Interviewer: The target is a killer toxin Kp4 domain-containing protein: MHYALAISALLSTASALGINCRGSGFCNINNASLNDVLTQAKQLVARGQGDHFWPEHVQIACASGQYGSICAFFQNGASGTTTRAIDLIQGIIDHGCTQCGSIPTNPGNNVDSGELTVNYVQNPCCNGNCYCPV

The starting design is a 63-residue minibinder: QNFYFKNAAEAIAYFKQNGMSEPAEAFEKALKAQAEQGNEEMSEEDMLKEFLQMMKKMLKKKQ

This is the structural model for those sequences.
């Protein structure tokens, strides 16, 4: 029996996790909807931006709640297209998350090797339910 | 209106005592959720700053 759990506790992040519904503590009180983020990301495809490439940490689409916004973006070394982000956001929703969550971008089911996250942000790319400018 | 608080607990107590218990309790819940996840992306100080900005917006919009 290995105590690899110490690594997760020391890092105090979702980096040792597969698909998960974790995020900022504000996620729980904000009540913005992951489904609304997905809807906004799909609007990018409707506007011909399905192949647009999103670097790490660049917000893609957002939804607002009571206090602020949640937005989708790649992190932990990940990047990808709008259509890739949509598939990943759908995966977070299919996992059962409603307000925030993360999903690995690479095989191995480990967010440390890259993830798409939907999380509360202090400075959203736009106000309300919206997709980010390309 | 500038708010000066030593820490999150002081701010929570102030807003509870001043008729804003609902947002203060929500912030308390947010802090607990942050700590339970071991999430270090935002410090308690960062979360307090964000909460105070939220409160400024709510008080400004008091309609």
């Amino acid at each position: 029996m290995h105590y690899a759990l110490a690594i997760s506790a020391l890092l105090s992040t979702a980096s040792a996790l597969g698909i998960n519904c974790r995020g900022s503590g504000f996620c729980n009180i904000n009540n913005a909807s992951l489904n609304d983020v997905l809807t906004q990301a799909k609007q990018l495809v409707a506007r011909g931006q399905g192949d647009h490439f999103w670097p790490e940490h660049v917000q893609i689409a957002c939804a607002s709640g009571q206090y602020g916004s949640i937005c989708a973006f790649f992190q932990n070394g990940a990047s990808g297209t709008t259509t890739r982000a949509i598939d990943l956001i759908q995966g977070i929703i299919d996992h059962g998350c409603t307000q925030c969550g993360s999903i690995p971008t690479n095989p191995g089911n480990n967010v440390d090797s890259g993830e798409l996250t939907v999380n509360y942000v202090q400075n959203p790319c736009c106000n309300g339910n919206c997709y980010c400018p390309v | 209106q500038n708010f000066y608080f030593k820490n999150a607990a002081e701010a929570i107590a102030y807003f509870k005592q001043n008729g804003m218990s609902e947002p203060a309790e929500a912030f308390e819940k947010a802090l607990k959720a942050q700590a339970e996840q071991g999430n270090e992306e935002m410090s308690e100080e960062d979360m307090l700053k964000e909460f105070l900005q939220m409160m400024k917006k709510m008080l400004k919009k008091k309609q």

Where do they meet?

Designer: The binder's second and third helices and their connecting loop cover a helical patch of the target containing G25, F26 and I29. Nearby lie the target's strand residues N119 and Y120, and loops bearing R22 to S24, Y67 and Q122. All structures and outcomes here are computed, not observed.

Interviewer: With that design as our template, what do the replacements Q37→D and M47→F do?

Designer: They impair predicted binding. In the template, Q37 hydrogen-bonds to target R22 and G23, while M47 rests against target G25 and F26. The mutant cannot be placed reliably, so neither replacement can be singled out.

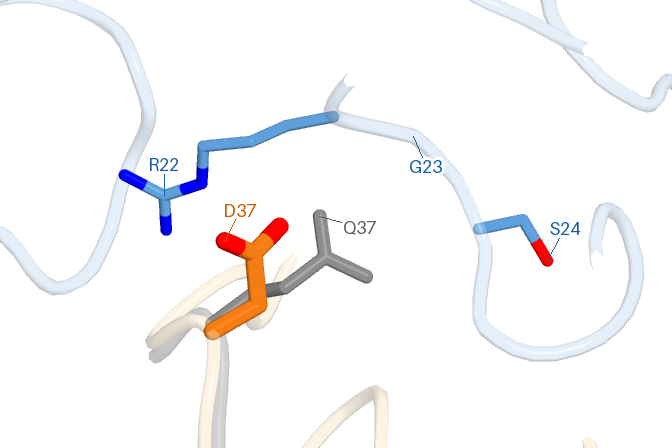
Q37→D overlaid on the template's pose, with the old side chain gray, the new one orange, and target R22, G23 and S24 blue. Each close-up shows one of several predicted models, with close polar atoms joined by dashes; only those that persist from model to model count as bonds in the text.

Interviewer: Does S21→T strengthen the binder's hold?

Designer: No, predicted binding stays roughly where it was. This helix 2 serine has no consistent target contact, and the mutant's placement is uncertain. The serine stays.

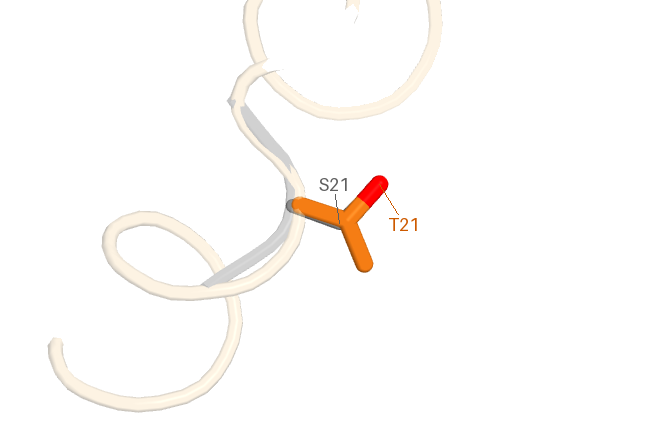
S21→T on the template's pose, with no target residue close enough to draw.

Interviewer: Is E40→P a gain-of-binding mutant?

Designer: No, it is predicted to be neutral. This loop position goes from grazing target S12 to grazing target R22. The binder shifts, gaining contacts with target Y67 and G25 while losing others with I29, R22 and Y120, perhaps an even trade. The template stands.

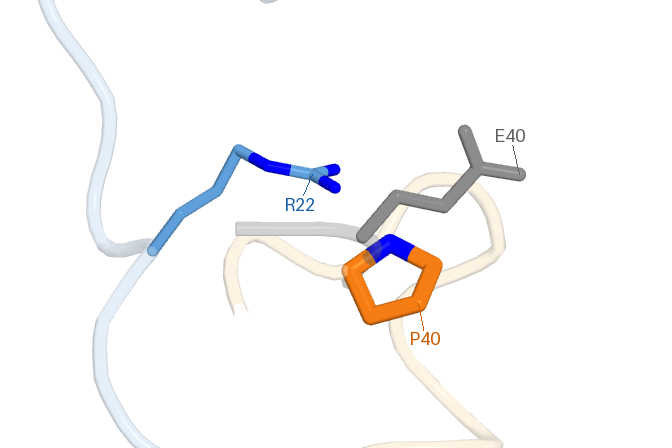
E40→P near target R22, with the old binder laid onto the new pose.

Interviewer: Do G38→K, N39→I and M47→V together improve or worsen binding?

Designer: They worsen it, in the prediction. The original loop residues hydrogen-bond to target S12 and G23, and isoleucine's side chain cannot form asparagine's bond. Without a dependable pose, though, the cause is unclear.

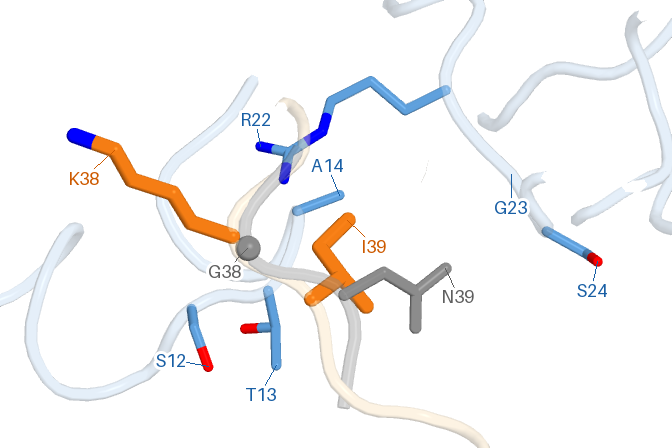
G38→K and N39→I on the template's pose, near target S12, R22 and G23.

Interviewer: Would M47→V alone outcompete the template?

Designer: No, it would be expected to lose. No trustworthy pose emerges, but short, branched valine may be unable to reach from helix 3 to target G25 and F26 as methionine does.

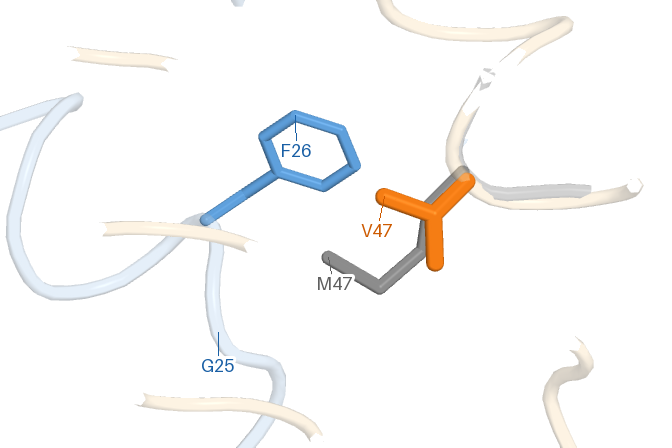
M47→V on the template's pose, beside target G25 and F26.

Interviewer: I need something at least as good as the template. Does M47→R clear that bar?

Designer: No, its predicted binding falls short. Its placement is also unresolved. Arginine has the length, but its charge probably suits that nonpolar patch poorly. M47 stays.

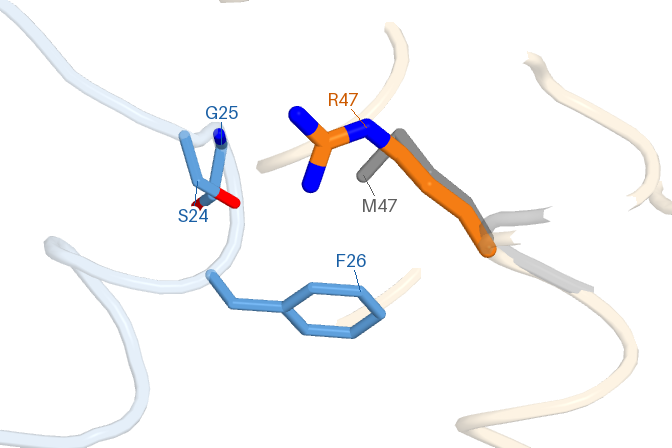
M47→R on the template's pose, beside target S24, G25 and F26.

Interviewer: How would you characterise Q34→E, E41→Y and M58→I together?

Designer: Predicted binding improves greatly, and this becomes the template. In the loop, E41 hydrogen-bonds to target N119; Y41 instead bonds to target R22 and lies along R22, G23 and S24. Binder E40 gains a salt bridge to that arginine, while A26 and M42 gain packing against target Y67 and S24, respectively.

Position 34 in helix 2 keeps its bond to the backbone of target G25, and position 58 in helix 3 gives up a faint contact with target Y67. Tyrosine's broad ring and hydrogen bonding are a plausible explanation, but the three replacements arrive together.

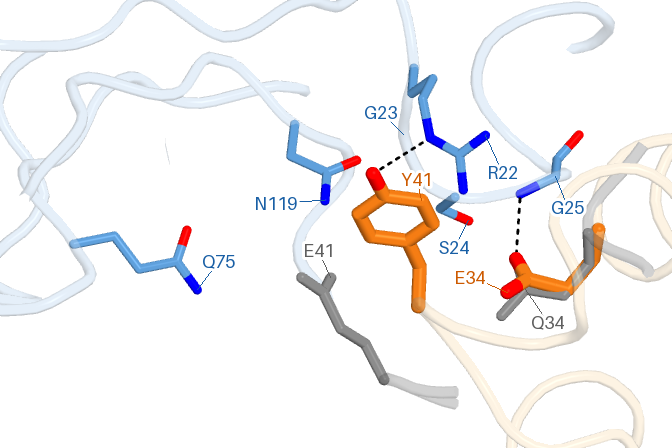
E41→Y and Q34→E, with target R22, G23, S24, G25 and N119.

Interviewer: Does Q53→K tighten the hold?

Designer: Yes, it strengthens predicted binding and joins the template. The helix 3 glutamine has no lasting target contact, whereas lysine hydrogen-bonds to the backbone of target Q122. Its longer reach probably makes that possible.

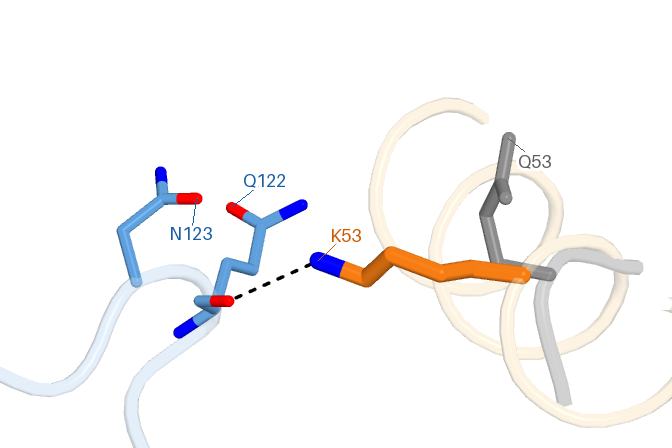
Q53→K beside target Q122 and N123.

Interviewer: Should M42→L count as a gain?

Designer: No, it brings a large predicted loss. This loop methionine touches target S24, F26 and Q122, and leucine keeps only the last two. Binder Y41 also loses its bond to target R22, and M47 its contact with target G25. Leucine is similarly hydrophobic, but its branched shape may unsettle its neighbours.

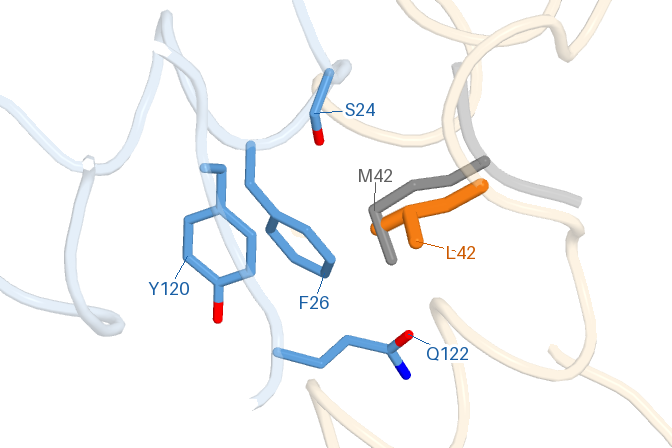
M42→L among target S24, F26, Y120 and Q122.

Interviewer: Is binding better or worse with K29→Q, M47→L and E50→V?

Designer: Worse, as modelled. Q29 in helix 2 sits more fully against target I29, but L47 loses target G25 while keeping F26. In helix 3, V50 retains glutamate's packing without its hydrogen bond to target Y120, and K53's bond to target Q122 disappears too. Any of these losses could contribute.

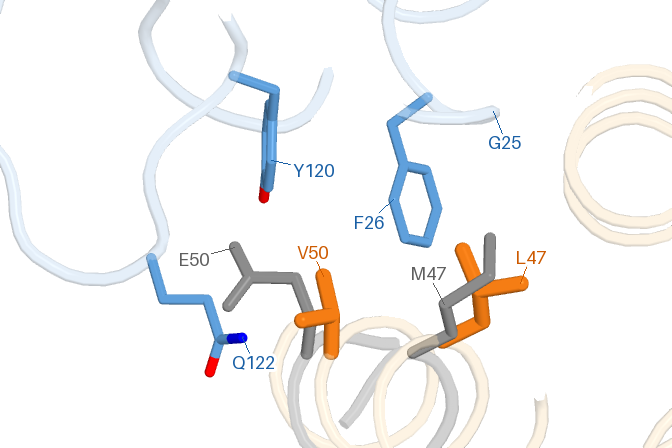
E50→V and M47→L, with target G25, F26, Y120 and Q122.

Interviewer: Would a mutant with A26→Y, Y41→H and M47→A outcompete the template?

Designer: No, it is predicted to lose by a wide margin. Y26 in helix 2 keeps target I29 but loses Y67, H41 makes no stable contact, and A47 reaches only target F26. Binder Q37 and E40 also lose their bonds to target R22, suggesting a loosened loop.

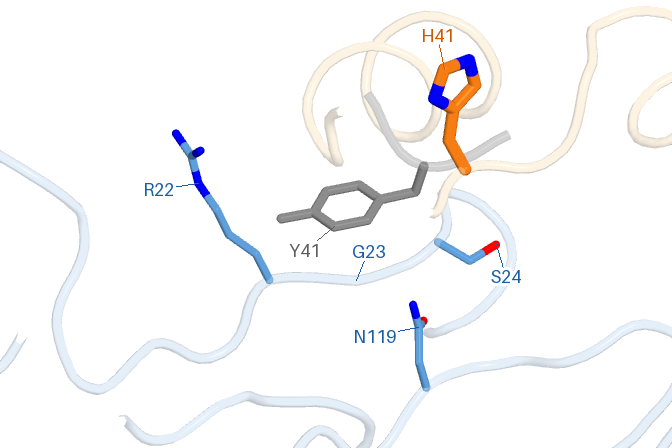
Y41→H near target R22, G23, S24 and N119.

Interviewer: Does D46→E with M54→I at least match the template?

Designer: Yes, it surpasses it in predicted binding, and both helix 3 replacements carry forward. Position 46 still only brushes target Q122, and position 54 still rests on target F26 and Y67. Binder A30 gains contact with target G25, but such small differences don't really explain the improvement.

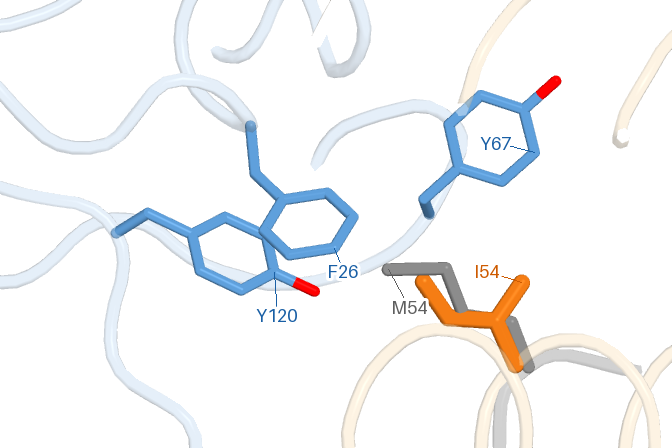
M54→I beside target F26, Y67 and Y120.

Interviewer: What is the outcome of E34→K, E40→F and E50→K?

Designer: Severely impaired predicted binding. The template's three glutamates bond to target G25, R22 and Y120, respectively. Reversing two charges and removing another could disrupt those links, though there is no reliable pose to confirm it.

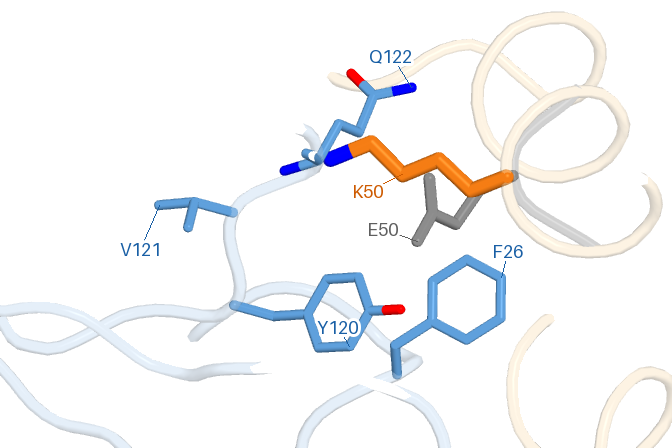
E50→K on the template's pose, near target F26, Y120 and Q122.

Interviewer: Do E46→L and E50→V strengthen binding?

Designer: No, computed binding gets much weaker, and the mutant's placement is uncertain. Valine cannot supply E50's hydrogen bond to target Y120. Every mutant replacing E50 fares worse, although none changes it alone.

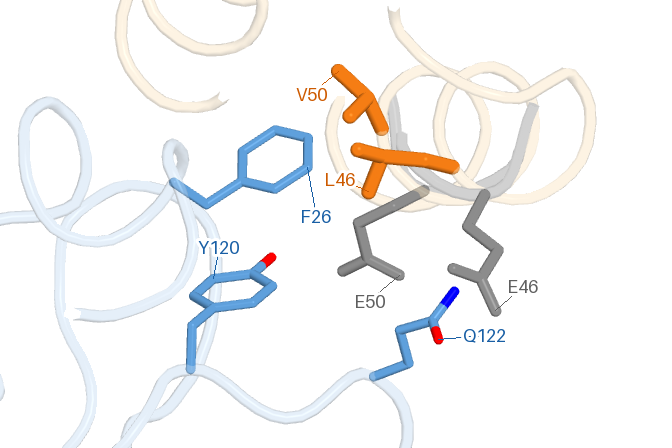
E46→L and E50→V on the template's pose, near target F26, Y120 and Q122.

Interviewer: Does E40→K gain binding?

Designer: No, the prediction is neutral, so E40 stays. Lysine loses the salt bridge to target R22, and neighbouring binder residues lose contacts with target R22 and S24. The contacts don't explain this tolerance, but the bridge appears dispensable.

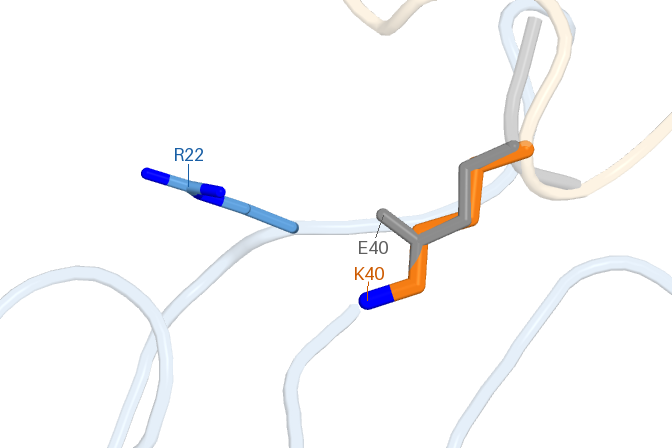
E40→K near target R22.

Interviewer: Do Y4→D, A26→I and Y41→E help or hurt?

Designer: They hurt predicted binding badly. Loop position 4 has no regular target contact either way, and I26 keeps alanine's partners. E41 bonds to target S24 and N119 but gives up tyrosine's hold on R22, while binder A30 loses target G25 and I29. New contacts with target N123 and Y67 apparently cannot compensate.

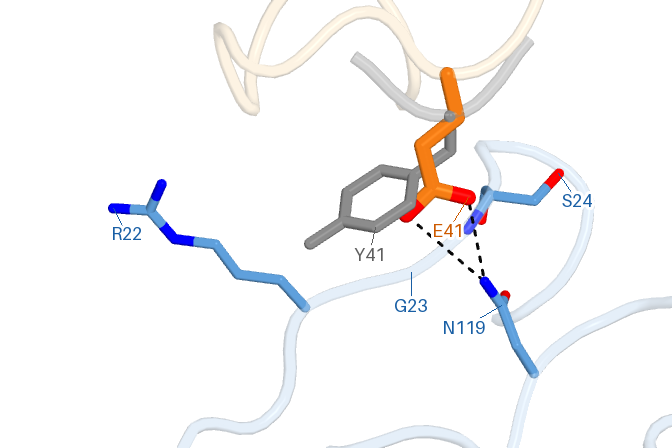
Y41→E among target R22, G23, S24 and N119.

Interviewer: Which design comes out best overall?

Designer: The one carrying Q34→E, E41→Y, D46→E, Q53→K, M54→I and M58→I. Its interface is confidently modelled, and its predicted binding is far better than the starting design's: QNFYFKNAAEAIAYFKQNGMSEPAEAFEKALKAEAEQGNEYMSEEEMLKEFLKIMKKILKKKQ

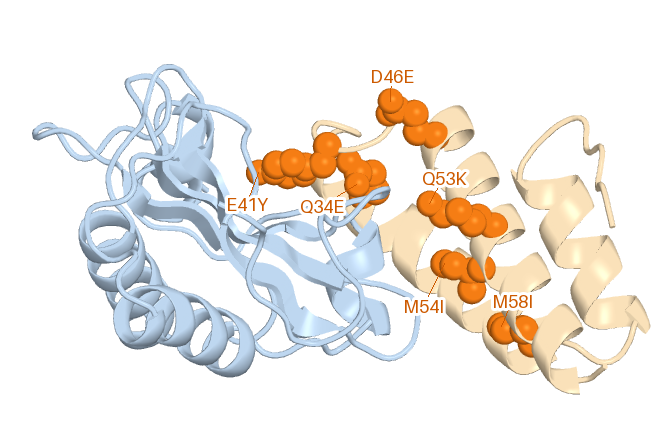
The final complex, with the target pale blue, the binder pale orange and side chains that differ from the start as orange spheres.

Interviewer: What does this target want from a binder?

Designer: The predictions favor nonpolar cover over target F26, supplied by binder F27, A30, M42, M47 and I54, with A26 against target I29 and Y67. Flexible methionine is preferred at 42 and 47 over the alternatives tried.

Around that core, they favor tyrosine at 41 along target R22 to S24 and glutamate at 50 bonding to target Y120, though both lessons come from combined replacements. Lysine at 53, reaching the backbone of target Q122, helps on its own. Binder E34 and Q37 supply further hydrogen bonds to the target's backbone, while position 40 tolerates either charge.

They argue against branched side chains at 42 or 47, arginine at 47, histidine or glutamate at 41, and giving up the hydrogen bond at 50.